The target is a polymerase nucleotidyl transferase domain-containing protein from Pseudomonadota, possibly just one domain of it.

Target sequence: MARHHATFSTRSAKRAAEIFVDRLRDRYDVERAILFGSRARGDHRPDSDVDLAIVLRGERQDFIGTKLDMAGIAFDVMLETGLLVQAFPIWGDDLAHPERFANPTLIRAIASEGIGVA

Its site is a largely hydrophobic helical face with adjoining loops. The binder is a nanobody, numbered here sequentially along its chain.

Starting nanobody: QVKLEESGGGSVQTGGSLRLTCAASGRGFIILRAGWFRQAPGKEREFVSGINLGDGDAGYADSVKGRFTISRDNAKNTVDLQMNSLKPEDTAIYYCAALILLLWSRGGEVSVYWGQGTQVTVSS

Computed backbone of the complex, before any changes:
């Protein structure tokens, strides 16, 4: 049973991210995870999703297949923690190259407001 | 466009049974995972049961194991929760959640959808 304190939602988000990344490391070479979006800005609701950019080492893999695999893991983590991780895979130094993405503004936001969490 | 709707809630006496159904409606999707959660007044939402619609692998919270059974019907896009041997502590609003892949999306769009909830009340 979760504890009822003013900081519970923040701890729950960090715990959900940690569990998620730990499970990813069974399948991916994760360099680091970066929290972004409303939780990084501090304007989130307690039940807001946990937006994570997942920086992967190695050769770029299929983006869509990787997102689907991560979404399955994220749903399983949500069953356990009550919080959904919205994962966004990024390979190598692509974070420094927003022009390579369909949504460059999102990549710039991750780079500017993101908070390393694992 | 895709909607989840719960049905089958209601009032029963202790020891009774209810069957909840989560139905997904719309076009061009596949349900990958689904689960049931519940929330009693004044309490936090808690996990009840989950299922992988691909292989049927299912999991249950300890408090319902042996009494509740989750099942899926991929042809009908439904996920059911058979609740047997109901107790007053099972009284709650039950919510369905599903991980849904949109087939026509080029970005591999996958999201979690929630139903509106259905009330289950178990009296002495």

Nothing is measured in the lab: the structures are predicted, and every effect is judged from the modelled interface. Each mutant is compared with the baseline, the best design so far. Substitutions are always in the binder, and the residues they touch are the target's.

What happens with A97K, L99F, G108L and V112I, all in CDR3? L99 packs against A71 and F75, and V112 against F75, M78 and L84. A97 grazes F75 and M78, and G108 grazes I64 and L68.

Result: The modelled interface deteriorates sharply, leaving no reliable pose. Larger side chains may crowd the target's F75, though no single substitution can be blamed.

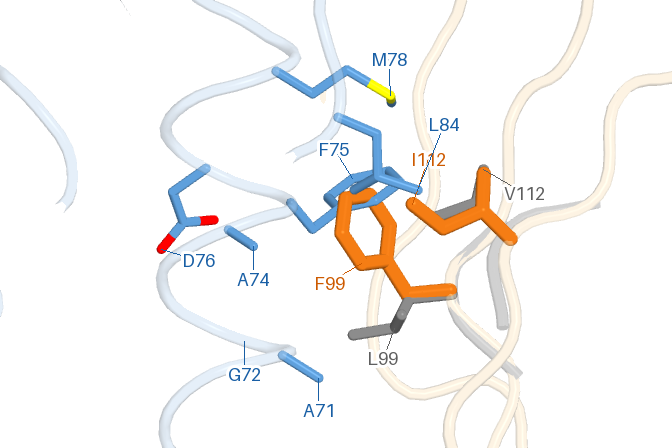
V112I and L99F are overlaid on the baseline pose near target A71, F75 and M78, with old side chains gray, new ones orange and target residues blue. These views use one predicted model apiece and draw its polar contacts as dashes; some don't hold up in repeat predictions, and the text doesn't count them.

How do G50E, L99G and R106I fare? G50 in CDR2 just reaches L79, L99 rests on A71 and F75, and R106 in CDR3 brushes I64.

Result: This is a far poorer predicted binder, with no dependable placement. Glycine removes a packing side chain, and glutamate probably suits the greasy L79 badly.

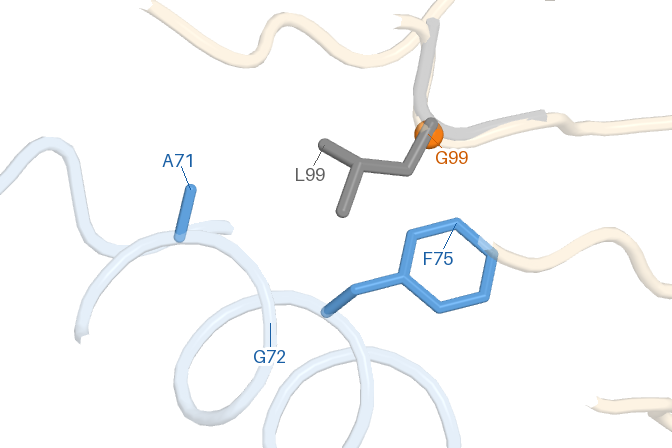
L99G is overlaid on the baseline pose beside target A71, G72 and F75.

What about L101Y, G108L and S111K in CDR3? L101 packs against L68, G108 skims I64 and L68, and S111 has no steady partner.

Result: The mutant is a better predicted binder and becomes the baseline. The pose shifts: Y101 keeps L68, L108 grazes F63, K111 finds no steady partner, and the binder's R33 gains G72. Tyrosine may cover L68 well, but the credit is shared.

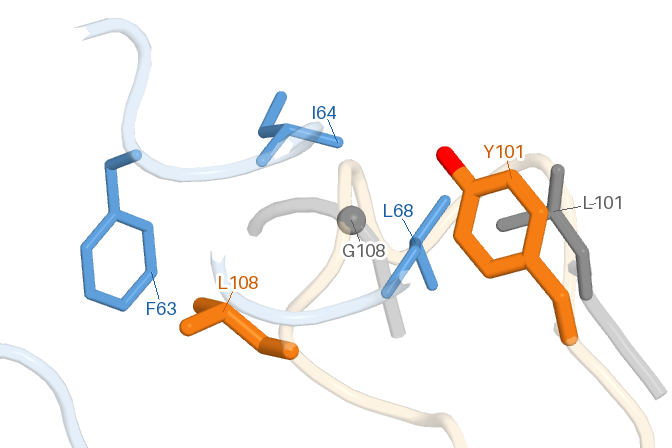
L101Y and G108L are shown with target F63, I64 and L68.

What follows from L99H, Y101I, R106W and V112Y? L99 and V112 both lean on F75, Y101 covers L68, and R106 brushes I64.

Result: They are predicted to destabilize the complex severely, and no credible pose emerges. Two new rings may not fit where aliphatic side chains meet the target's F75.

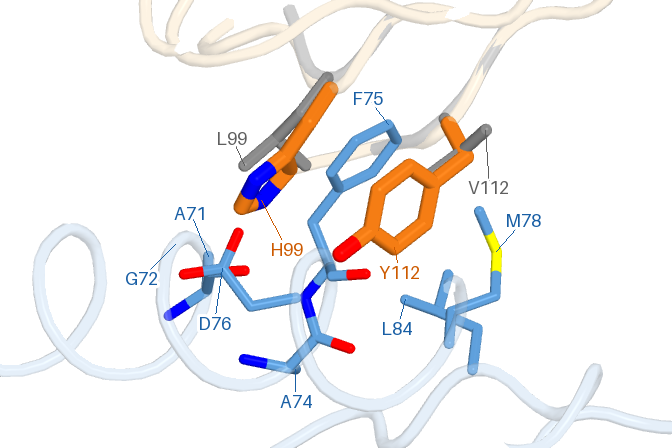
V112Y and L99H are overlaid on the baseline pose near target A71, F75, M78 and L84.

How does the binder respond to L32R, I51L, L99A and R106I? L32 in CDR1 grazes L68, I51 in CDR2 has no steady contact, L99 meets A71 and F75, and R106 skims I64.

Result: The set is predicted to be strongly deleterious, with the pose left uncertain. Alanine may leave a gap, while R32 would bring charge near the target's hydrophobic L68.

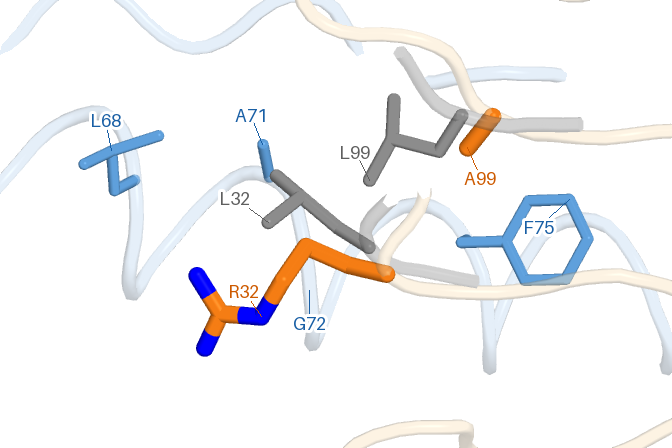
L99A and L32R are shown with target L68, A71, G72 and F75.

What comes of G28A in CDR1 with W104G, S105T and E109D in CDR3? None of these residues steadily touches the target.

Result: The modelled interface improves, and all four are carried forward. They still make no steady contact, but the binder's R106 now packs against I64, and its G107 backbone hydrogen-bonds to K67. The effect is probably indirect, through loop shape.

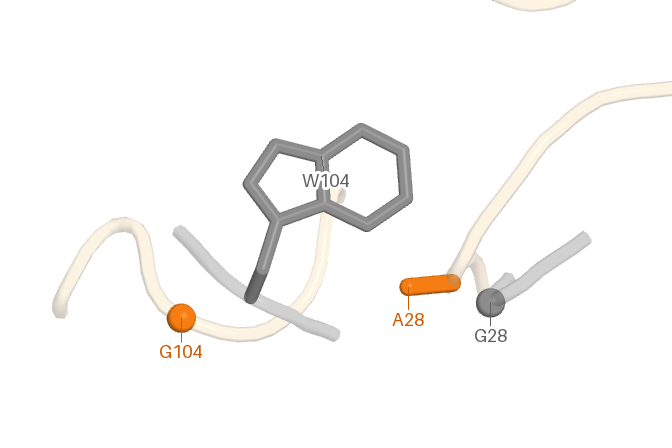
G28A and W104G are shown, with no target residue close enough to draw.

What do G50A, Y101M and G107N do? G50 skims L79, Y101 covers L68, and G107 holds the backbone hydrogen bond to K67.

Result: They are predicted to impair binding. A50 packs against L79, M101 against L68, and L108 against I64, K67 and L68, but the hydrogen bond and R106's contact with I64 disappear. Glycine may permit a loop conformation that asparagine disfavors, or methionine may cover L68 less well.

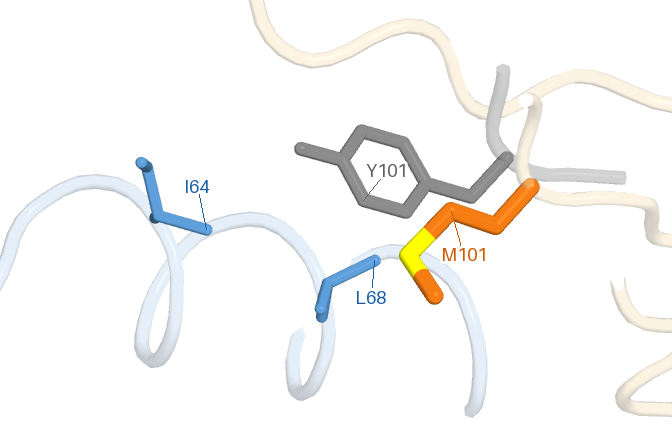
Y101M is shown with target I64 and L68.

And G35N, G50R, Y101K and G107R? G35 in CDR1 grazes F75, G50 grazes L79, Y101 rests on L68, and G107 bonds to K67.

Result: The modelled interface deteriorates drastically, with no trustworthy pose. Three added positive charges probably clash with a hydrophobic face that carries its own lysine, K67.

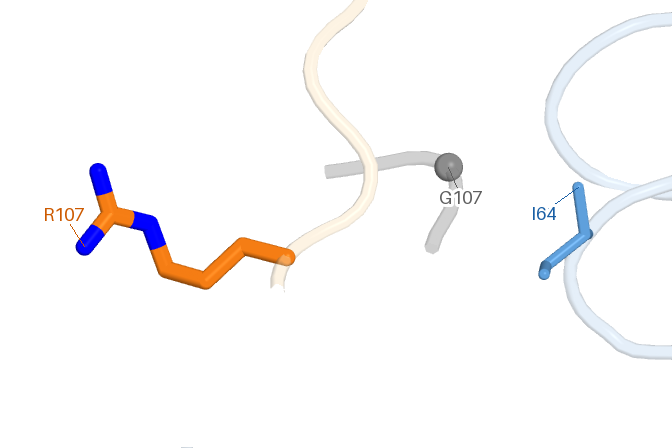
G107R is overlaid on the baseline pose near target I64.

How do L32A, A34V and Y101N perform? L32 and Y101 both pack against L68, while A34 in CDR1 just reaches F75.

Result: The mutant is a much poorer predicted binder and cannot be placed reliably. Shrinking both residues likely strips hydrophobic cover from the target's L68.

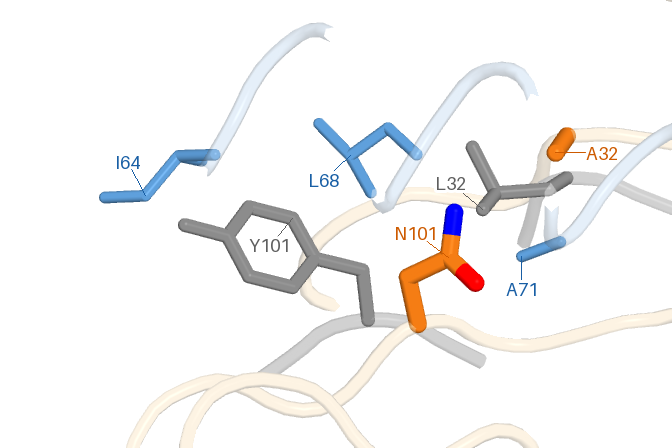
Y101N and L32A are shown with target I64, L68 and A71.

What is the effect of L32I, G50I, Y101I and G107Q? L32 and Y101 share L68, G50 skims L79, and G107 bonds to K67.

Result: They are predicted to impair binding severely, leaving the pose unresolved. Isoleucine is hydrophobic, so its branched shape or the loss of two glycines may be the trouble.

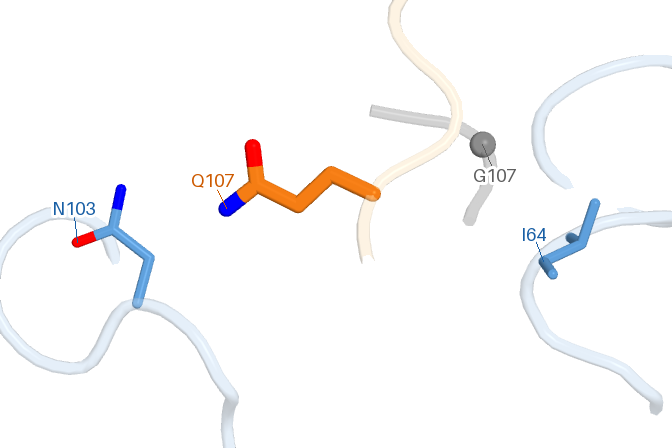
G107Q is overlaid on the baseline pose near target I64 and N103.

Where do G35E, L99F, R106Y and G107R lead? G35 grazes F75, L99 meets A71 and F75, R106 lies against I64, and G107 bonds to K67.

Result: The set is predicted to destabilize the complex greatly, and no clear pose forms. A carboxylate and an extra ring beside the target's F75 could both be hard to accommodate.

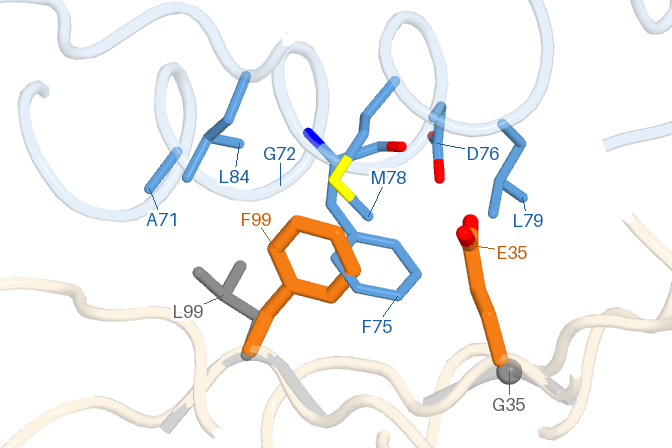
L99F and G35E are overlaid on the baseline pose near target A71, F75, M78 and L79.

What about R33F, L99E and K111H? R33 in CDR1 packs against G72 and F75 and forms a salt bridge with D76. L99 meets A71 and F75, and K111 brushes Q86.

Result: These are predicted to be highly deleterious, with no convincing pose. Phenylalanine cannot form the salt bridge, and glutamate would likely bury a charge.

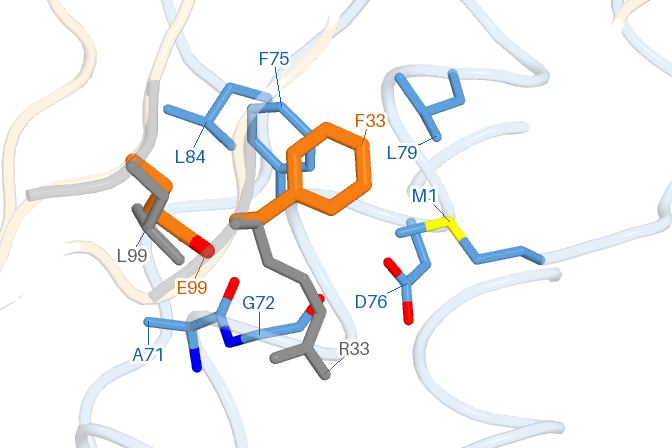
R33F and L99E are overlaid on the baseline pose near target A71, G72, F75 and D76.

How do D57E, R106S and V110A compare? D57 in CDR2 has no steady partner, R106 lies against I64, and V110 in CDR3 packs against L68 and A71.

Result: This is a poorer predicted binder. A110 only grazes its partners, S106 loses I64, and G107 loses its hydrogen bond. The binder's L108 gains I64 and its D109 forms a salt bridge with K67, apparently too little to offset the thinner packing.

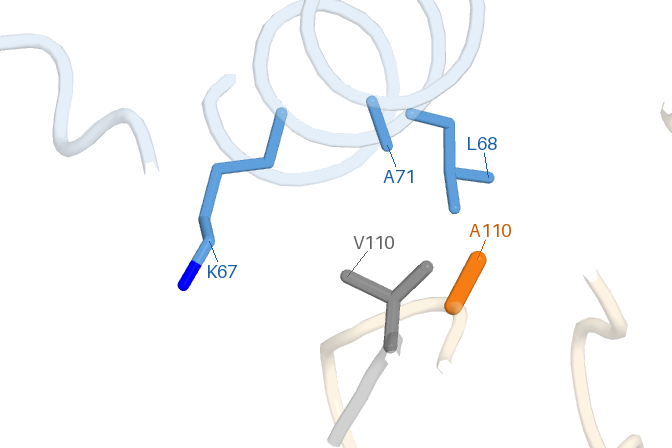
V110A is shown with target K67, L68 and A71.

What happens with F29L, D57E, A97S and L102N? A97 grazes F75, while F29 in CDR1, D57 in CDR2 and L102 in CDR3 have no steady contacts.

Result: The mutant is predicted to improve binding and becomes the baseline. S97 packs against F75, and the other three still lack steady partners. The binder's R33 adds packing with D76, and L108 gains I64 and K67, while the R106 contact and G107 hydrogen bond vanish. Closer packing may explain the gain, and that hydrogen bond seems dispensable.

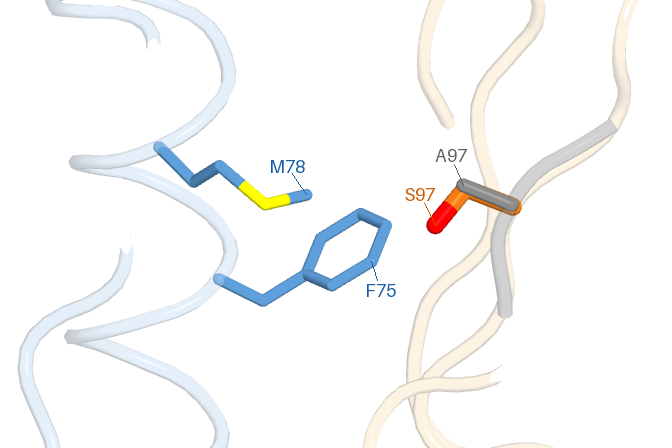
A97S is shown with target F75 and M78.

What do L32N, A34M, G50V and L99M bring? L32, A34 and G50 lightly touch L68, F75 and L79 respectively, and L99 packs against A71 and F75.

Result: The modelled interface deteriorates steeply, with no reliable pose. Enlarging the small residues may crowd the target helix, and methionine may not reproduce leucine's fit.

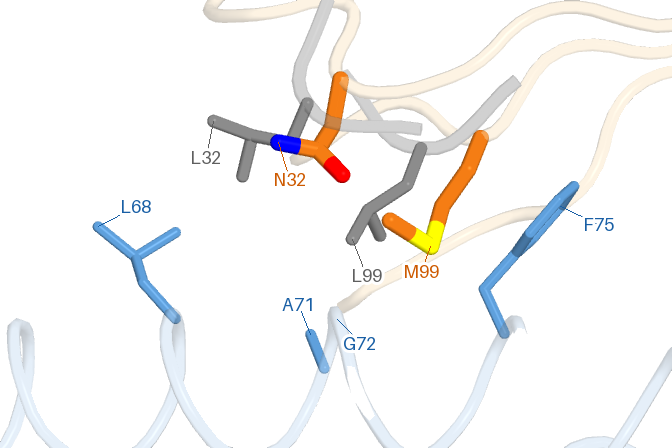
L99M and L32N are shown with target L68, A71, G72 and F75.

How about S97K, L99I and L108F? S97 rests on F75, L99 on A71 and F75, and L108 on I64, K67 and L68.

Result: The set is predicted to be strongly deleterious, and the placement is uncertain. Both mutants with lysine at 97 fare badly, suggesting little room there, although both also alter L99.

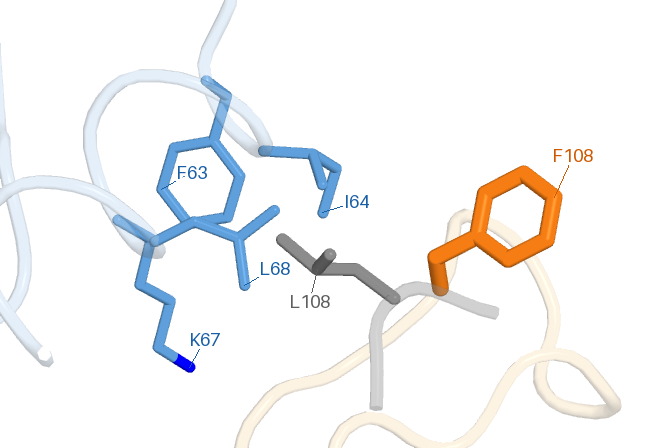
L108F is shown with target F63, I64, K67 and L68.

What results from L99W, L108Y and V110Y? L99 packs against A71 and F75, L108 against I64, K67 and L68, and V110 against L68 and A71.

Result: This is a far poorer predicted binder, without a dependable pose. Three large rings probably overfill spaces suited to leucine and valine.

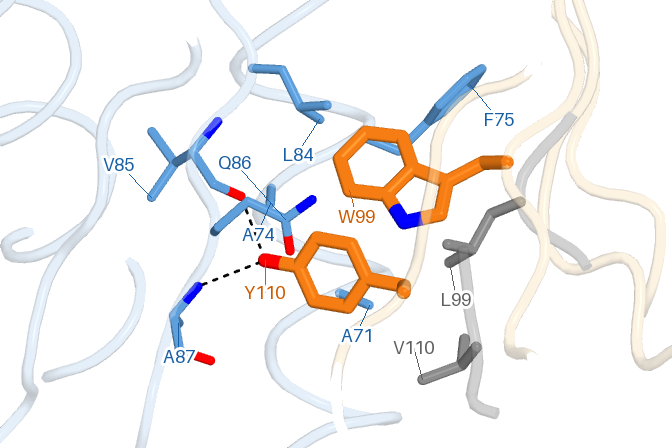
L99W and V110Y are shown with target A71, A74, F75 and L84.

The best design overall is a much better predicted binder than the start, with a confidently modelled interface. It carries G28A, F29L, D57E, A97S, L101Y, L102N, W104G, S105T, G108L, E109D and S111K.

Best sequence: QVKLEESGGGSVQTGGSLRLTCAASGRALIILRAGWFRQAPGKEREFVSGINLGDGEAGYADSVKGRFTISRDNAKNTVDLQMNSLKPEDTAIYYCSALIYNLGTRGLDVKVYWGQGTQVTVSS

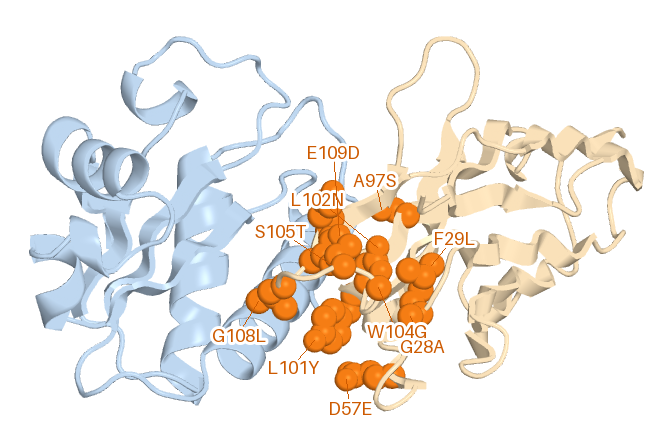
The final complex has the target in pale blue, the binder in pale orange and the side chains changed from the start as orange spheres.

For this target, the predictions favor close hydrophobic packing along the helix, mostly from CDR3. The binder's L99 covers A71 and F75, V110 covers L68 and A71, V112 covers F75, M78 and L84, and L108 covers I64, K67 and L68. These medium aliphatic side chains are joined by tyrosine at 101 against L68, a small residue at 97 against F75, and arginine at 33 pairing with D76. In the binder's framework, F37 and F47 meet L79, W114 meets M78, and E44 and R45 reach the loop residues S9 and F8.

The predictions argue against new charges facing the hydrophobic patch, rings at binder positions 99, 108, 110 and 112, shrinking V110, and replacing L32, G50 or G107. Every mutant that changes L99 is a far poorer predicted binder, so leucine is the favored choice there. Because substitutions always come in groups, each of these preferences remains an inference.